Designing a nanobody against a DUF2945 domain-containing protein

The target is a DUF2945 domain-containing protein from Actinomadura bangladeshensis.

Target sequence, possibly a single domain of the protein: MEQFSVGDHVRWNSEAGYVEGVIIKKHTKDVEYKGHMRRCSKDDPQYEIQSDKTDHVAMHKGKALTKL

Starting nanobody, numbered sequentially along the chain: QVQLVESGGGLVQAGGSLRLSCAASGRLSSVRNMGWFRQAQGKEREFVATIRLKDGSTYYTNSVKGRFTISRDDATNTVYLQMNSLKPEDTAIYYCAASLRRLKENTMLEEDVNYWGQGTQVTVSS

Predicted complex (target, then binder):
Amino acid sequence: MEQFSVGDHVRWNSEAGYVEGVIIKKHTKDVEYKGHMRRCSKDDPQYEIQSDKTDHVAMHKGKALTKL
Amino acid sequence: QVQLVESGGGLVQAGGSLRLSCAASGRLSSVRNMGWFRQAQGKEREFVATIRLKDGSTYYTNSVKGRFTISRDDATNTVYLQMNSLKPEDTAIYYCAASLRRLKENTMLEEDVNYWGQGTQVTVSS
Repeated sequence: MEQFSVGDHVRWNSEAGYVEGVIIKKHTKDVEYKGHMRRCSKDDPQYEIQSDKTDHVAMHKGKALTKL
Repeated sequence: QVQLVESGGGLVQAGGSLRLSCAASGRLSSVRNMGWFRQAQGKEREFVATIRLKDGSTYYTNSVKGRFTISRDDATNTVYLQMNSLKPEDTAIYYCAASLRRLKENTMLEEDVNYWGQGTQVTVSS
């Protein structure tokens, strides 16, 4: 399972196409995020990513991300 | 990663001045904001000042407005906190902070901070 670190620059696919951003938080335990429980573990974390171009913060598992 | 090293703390009399420095190194291209927090003994760490690196905009907690000035030197990747008219209530450990997050608001919350310095003690005697 590919893992990332806070500060990594990444790309993912959104409804508007590929977007880029910086990992700002790594969750290794279940967390409530924007009203939804997100399942996270040490082996399968989820990441908060600050978009480069907008105020948007996305949350994705590592398999959705490509390190730039 | 980003390393932050504070300096310039010390003992000063009430009414005096002190200038803190925070030297930043490492992968700085993604750092969007730098700032200062402080923690008095027995209290929670609190926001003091922030500077947005893109445009130099500055923001302060109300208790320090008019007395403290945050600034930066892009050539040396250093952020400063000029503290004038110091009061005993300003006594605290001062921490440099860096955030990778694009902030919508004027202040940085502790949860927005990605990197902390080691802290430098400021003691203001009456």

All structures and binding effects described here are computed predictions, and none is an experimental measurement.

1. The first round makes the edit Y115W in the binder's CDR3, enlarging an aromatic side chain. The starting design has no reliable placement on the target, so Y115 has no known partners. Predicted binding is unchanged. The variant is just as hard to place, and the starting sequence remains the working design.

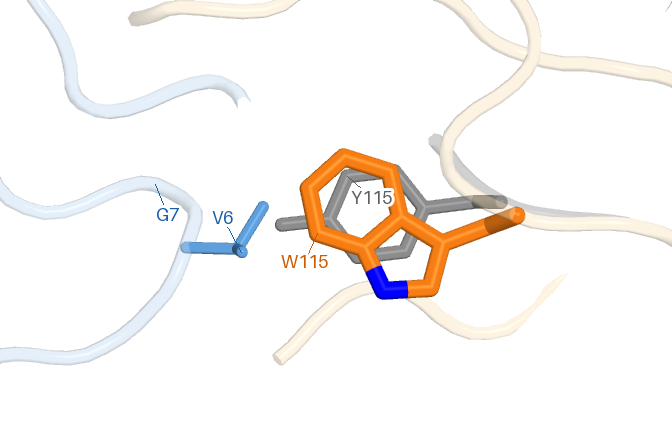
Y115W with target V6 and G7, showing the old side chain in gray, the new one in orange and the target's residues in blue. Throughout, dashed lines are the polar contacts of just the one model drawn; only those that persist from model to model count as bonds in the text.

2. M34V swaps a long, flexible hydrophobic residue in CDR1 for a short, branched one, again with no trustworthy contacts to start from. The variant finishes about level in the prediction. It has no settled pose either, and M34 stays.

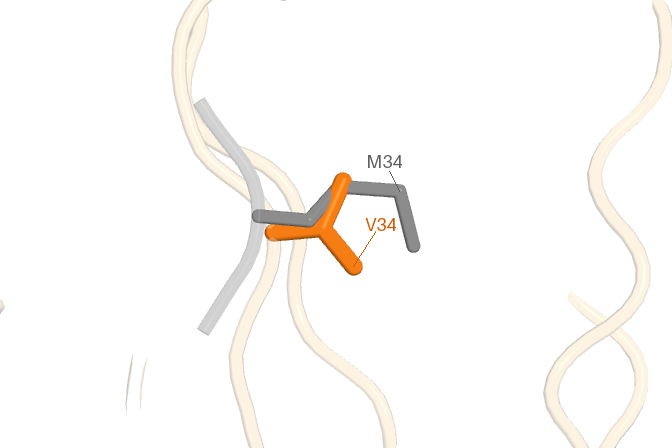
M34V, with no target residue close enough to be drawn.

3. N114R puts a long, positively charged side chain in place of a small, neutral one in CDR3, whose contacts are so far undefined. The edit is predicted to impair binding and is dropped. With neither version reliably placed, contacts cannot explain the loss.

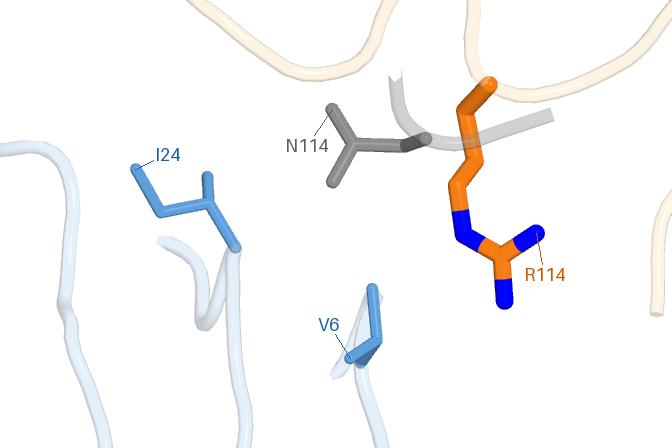
N114R with target V6 and I24.

4. E111D shortens an acidic CDR3 side chain by one methylene group while keeping its charge. E111 has no assignable partner. The variant comes out ahead in the prediction and becomes the working design. There is now a credible pose, in which D111 forms a salt bridge with target K25. The shorter side chain may hold its carboxylate in a better position for that lysine, with less flexibility to lose on pairing.

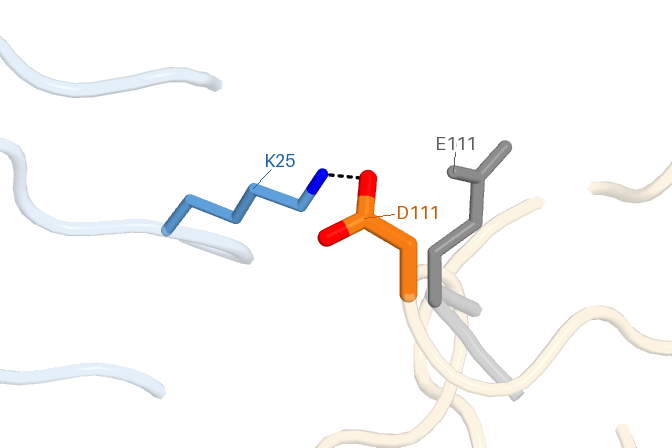
E111D with target K25.

5. D111F replaces the aspartate that pairs with target K25 with an aromatic ring. Predicted binding is reduced, and D111 is retained. The variant loses its defined pose. Phenylalanine cannot form a salt bridge, and taken with the previous round, this suggests that both charge and reach matter here.

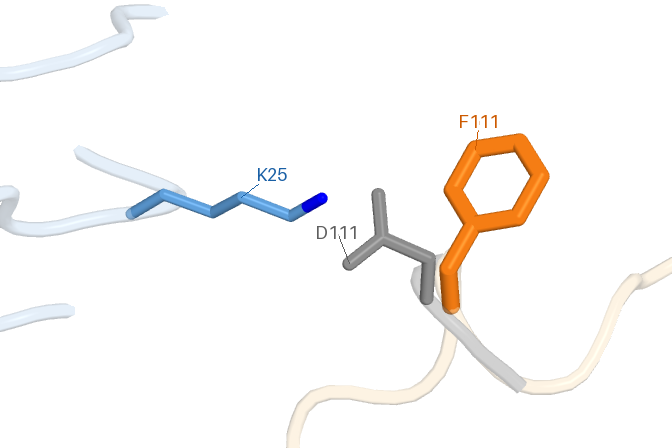
D111F with target K25.

6. R101Y changes a CDR3 arginine that rests against target I24 and forms a salt bridge with target E48, while lying near the like charge of target K25. The variant underperforms badly in silico and is discarded. It can no longer be placed with confidence. Tyrosine would remove any repulsion from the lysine, but the pairing with the glutamate is probably worth much more than that relief.

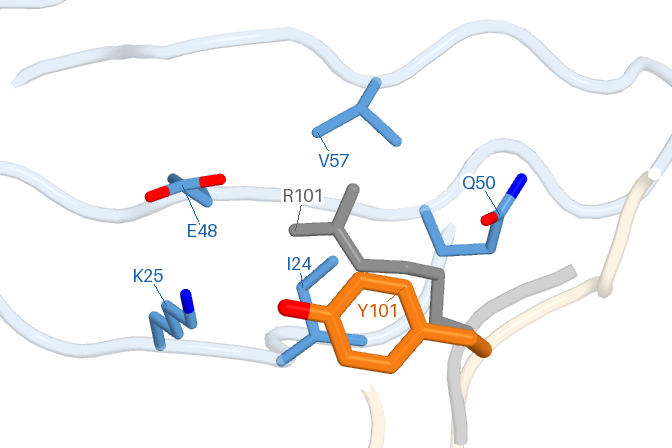
R101Y with target I24, K25, E48, Q50 and V57.

7. N114G removes the side chain of an asparagine that, in the working design, packs against target V6 and hydrogen bonds to the backbone of target I24. This comes out far behind in the prediction, so N114 stays. No dependable pose remains. Glycine offers no side chain for either contact and may loosen the loop. Since arginine also did worse here, a compact polar group seems to be what fits.

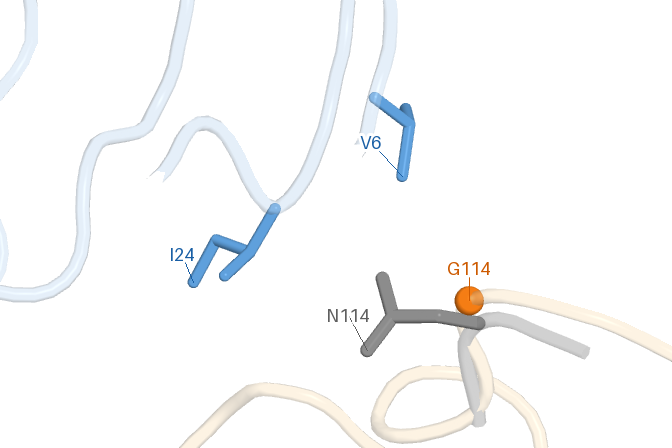
N114G with target V6 and I24.

8. L100V shortens a CDR3 leucine that lightly brushes target V6, G7, V22, I23, I24 and Q50. Predicted binding is sharply reduced, and the edit is rejected. The model no longer settles on a pose. Although its contacts are light, leucine may fill this largely nonpolar patch in a way that valine, which branches closer to the backbone, cannot.

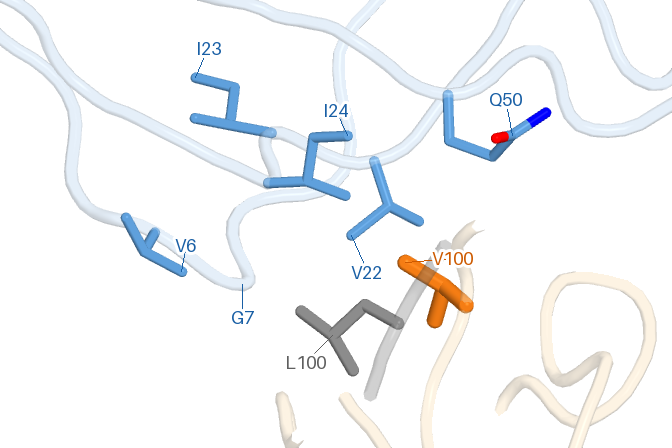
L100V with target V6, G7, V22, I23, I24 and Q50.

9. S30L puts a larger, hydrophobic side chain on a CDR1 position where serine packs against target V22. The variant underperforms in silico, and serine is kept. Its placement becomes uncertain. Leucine looks like a natural partner for valine, so the loss may reflect an awkward shape for the space available.

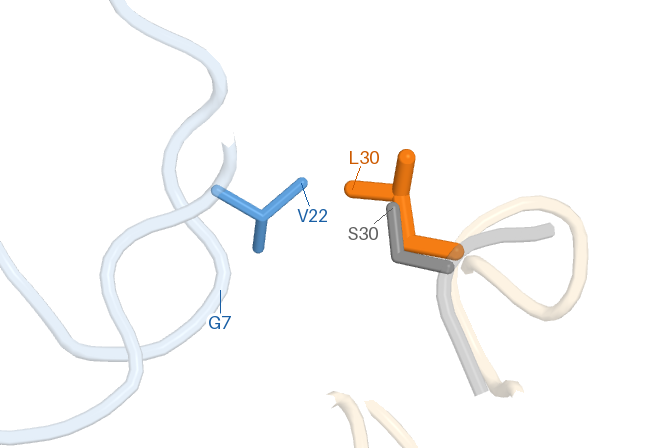
S30L with target G7 and V22.

10. L100R introduces a positive charge at the leucine that grazes the patch around target V6, V22 and I24. The edit is predicted to impair binding severely and is not kept. No convincing pose emerges. A charged group is costly to bury among nonpolar side chains, which is a likely part of the problem.

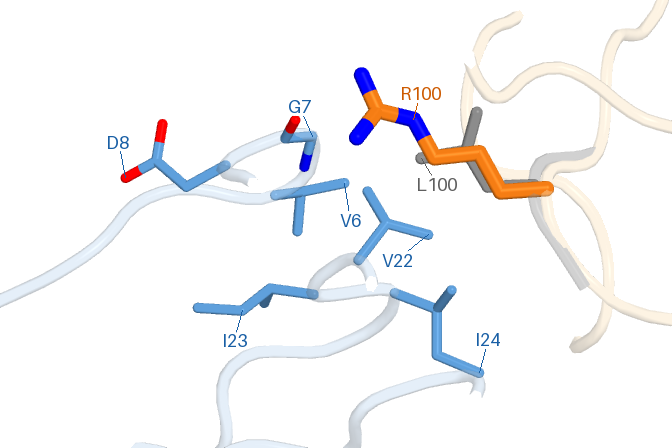
L100R, with the variant laid onto the earlier design's pose, beside target V6, G7, D8, V22, I23 and I24.

11. R32N shortens and neutralizes a CDR1 residue that makes only glancing contact with target Q50, S51 and D52. Predicted binding is improved, and N32 joins the working design. The asparagine just skims target Q50, so no new bond accounts for the gain. The arginine had no salt bridge with target D52 to lose, and removing its bulk or charge may let neighboring residues settle better.

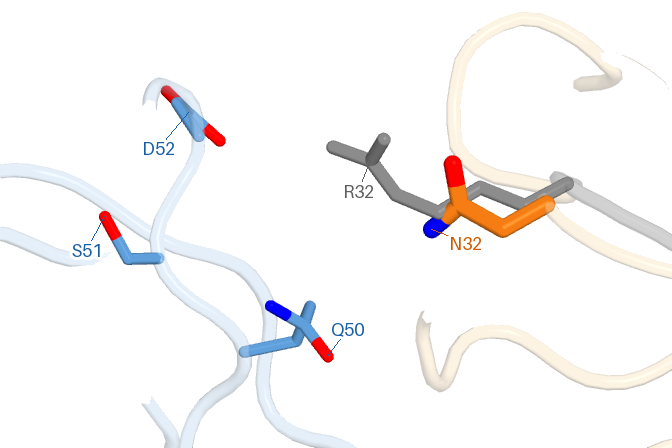
R32N with target Q50, S51 and D52.

12. L100F brings an aromatic ring to the leucine position, which now packs against target I24. The variant falls far behind in the prediction, leaving L100 in place. Confidence in the pose is lost. With a smaller, a charged and an aromatic replacement all faring poorly, the site appears to select for leucine's size and shape as well as its hydrophobicity.

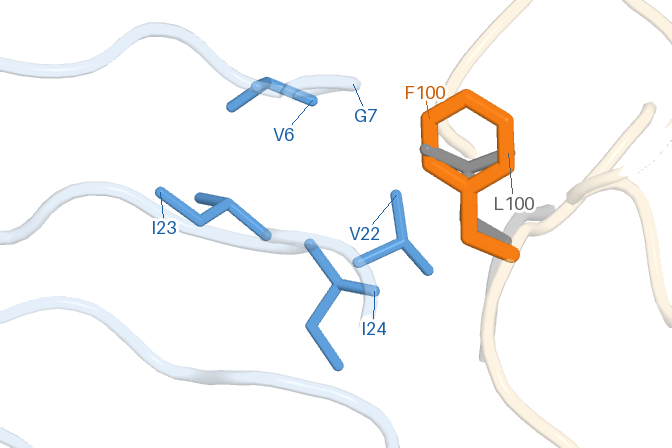
L100F with target V6, G7, V22, I23 and I24.

13. R102K exchanges one basic residue for another in CDR3. The arginine packs against target Q50, T54 and D55, forms a salt bridge with target D55, and hydrogen bonds to the backbone of target D52 and T54. Its own backbone bonds to target Q50. The variant outperforms the working design in silico and replaces it. Lysine keeps the Q50 contacts and the backbone bonds, gives up the salt bridge and the packing on T54 and D55, and adds a hydrogen bond to the backbone of target S51. Its compact ammonium group probably fits among this loop's carbonyl oxygens better than arginine's broad, flat tip.

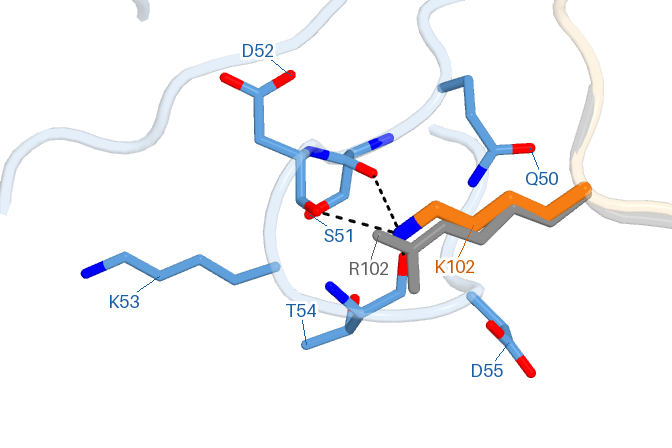
R102K with target Q50, S51, D52, K53, T54 and D55.

14. This round combines S30A, K102T, N114K and Y115L. Beforehand, S30 rests on target V22, K102 engages target Q50 and the backbone of S51, D52 and T54, N114 contacts target V6 and I24, and Y115 grazes target V6 and G7. Predicted binding is greatly reduced, and none of the edits is kept. The variant lacks a reliable pose. Threonine is likely too short to do the lysine's job, and position 114 has already proved sensitive, but no single edit can be blamed.

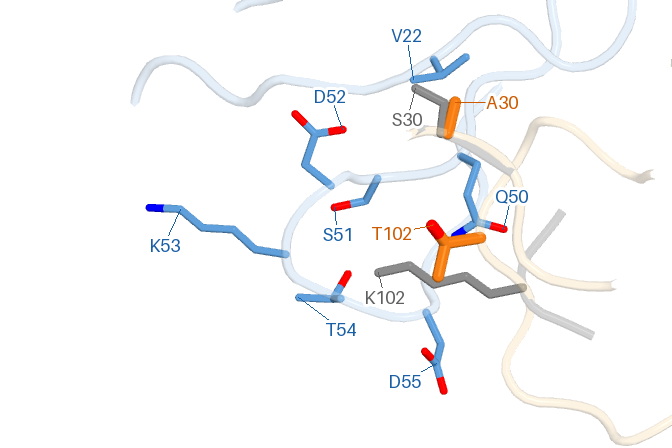
K102T and S30A, with the variant laid onto the earlier design's pose, beside target V22, Q50, S51, D52, K53, T54 and D55.

15. D55S in the binder's CDR2 is made together with K102R, N106E and L109R in CDR3. Of the old residues, only K102 has steady contacts, with target Q50, S51, D52 and T54. The combination comes out behind in the prediction and is set aside. R102 regains the salt bridge with target D55 and loses the bond to target S51, while the other new residues make no lasting contact. This agrees with round 13, although the accompanying changes in charge could also contribute.

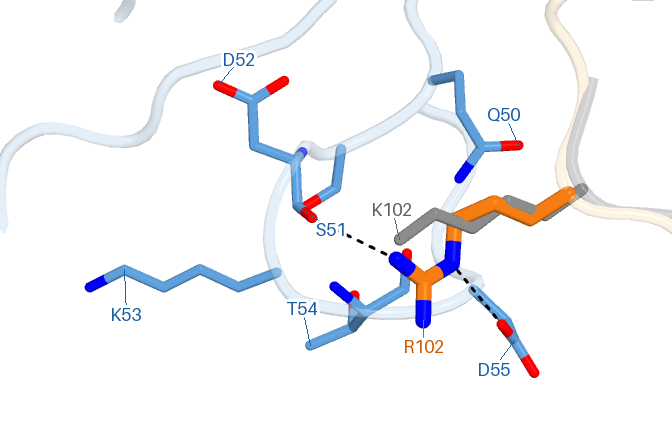
K102R with target Q50, S51, D52, K53, T54 and D55.

16. S30F, N32S, R101L and K102Y are made together. S30 touches target V22, N32 skims target Q50, R101 contacts target I24 and E48, and K102 holds the target stretch from Q50 to T54. The set underperforms by a wide margin in silico, and the working design stands. The variant cannot be placed reliably. Losing both positive charges at the interface is a plausible cause, though the effects of the edits cannot be separated.

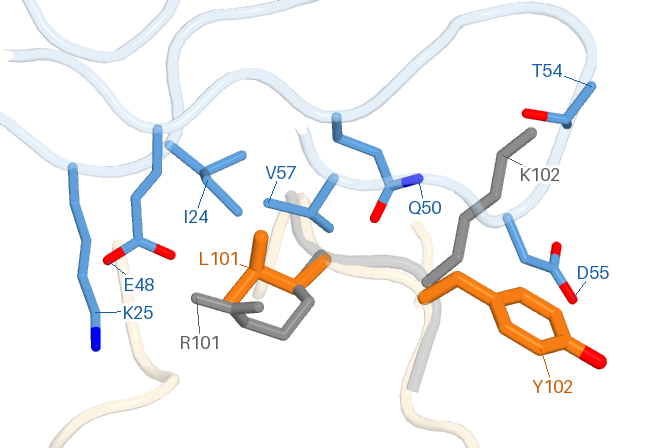
K102Y and R101L, with the variant laid onto the earlier design's pose, beside target I24, K25, E48, Q50, T54, D55 and V57.

17. S30I places a branched hydrophobic residue where serine packs against target V22. Predicted binding is essentially unchanged, so the working design keeps serine. Isoleucine maintains the V22 contact and also reaches target G7, without a clear benefit. Its shape may be easier to accommodate than leucine's, although leucine was tried in an earlier design.

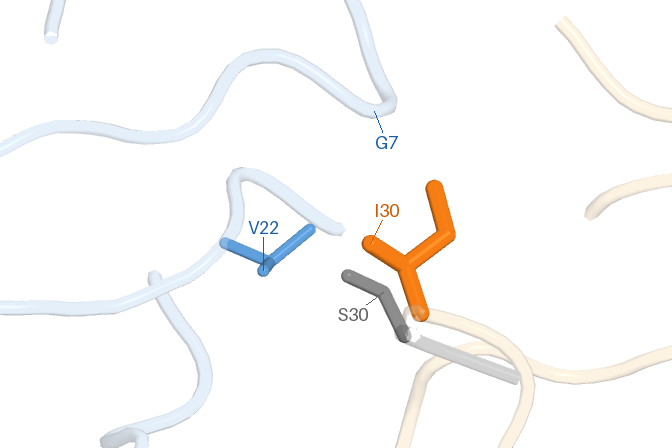
S30I with target G7 and V22.

18. R27K, L28T and S30I in CDR1 are combined with T107R in CDR3. R27 lightly touches target G7 and H9, S30 rests on target V22, and L28 and T107 have no steady partners. The combination is predicted to improve binding, and all its edits are carried forward. K27 hydrogen bonds to the backbone of target G7, I30 packs against target G7 and V22, and T28 and R107 make no stable contact. Since S30I alone made little difference, the new lysine bond is a reasonable explanation, but it is never tested on its own.

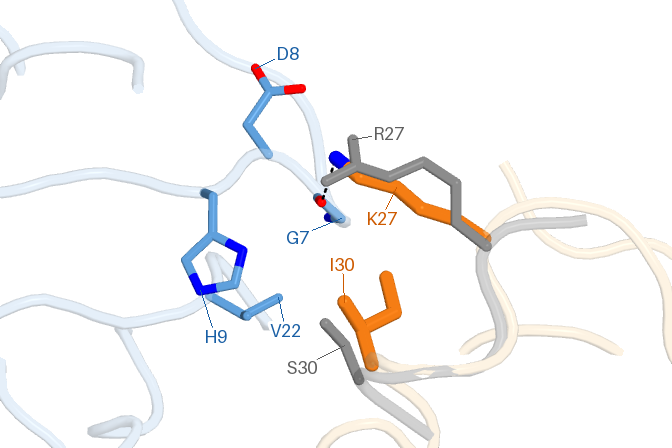
R27K and S30I with target G7, D8, H9 and V22.

The best design overall carries R27K, L28T, S30I, R32N, R102K, T107R and E111D. It comes out far ahead of the start in the prediction, with moderate confidence in its modelled interface.

Final sequence: QVQLVESGGGLVQAGGSLRLSCAASGKTSIVNNMGWFRQAQGKEREFVATIRLKDGSTYYTNSVKGRFTISRDDATNTVYLQMNSLKPEDTAIYYCAASLRKLKENRMLEDDVNYWGQGTQVTVSS

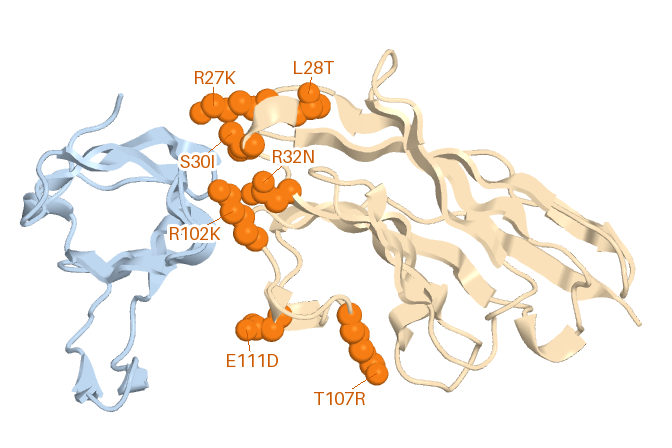
The whole final complex, with the target in pale blue, the binder in pale orange and the side chains that differ from the start as orange spheres.

The predictions favor a binder that meets this target mainly through CDR3. They favor leucine at binder position 100, packed against target I24, and arginine at 101, paired with target E48. At 102 they prefer lysine, which bonds to the backbone of target S51, D52 and T54, even over an arginine that forms a salt bridge with target D55. Position 111 does best with a short acidic side chain for target K25, and position 114 with asparagine, which packs on target V6 and bonds to the backbone of target I24.

Around this core, the binder's framework residue Q1 contacts target V6, G7 and D8, and K27 bonds to the backbone of target G7, though neither is tested alone. Position 30 accepts serine or isoleucine against target V22, and position 32 does better with asparagine than with arginine.

The predictions argue against valine, arginine or phenylalanine at binder position 100, aromatic replacements for the charges at 101 and 111, glycine or arginine at 114, and leucine at 30. Overall, they favor keeping the charge pairs with target E48 and K25 and matching side-chain length and shape closely to each site.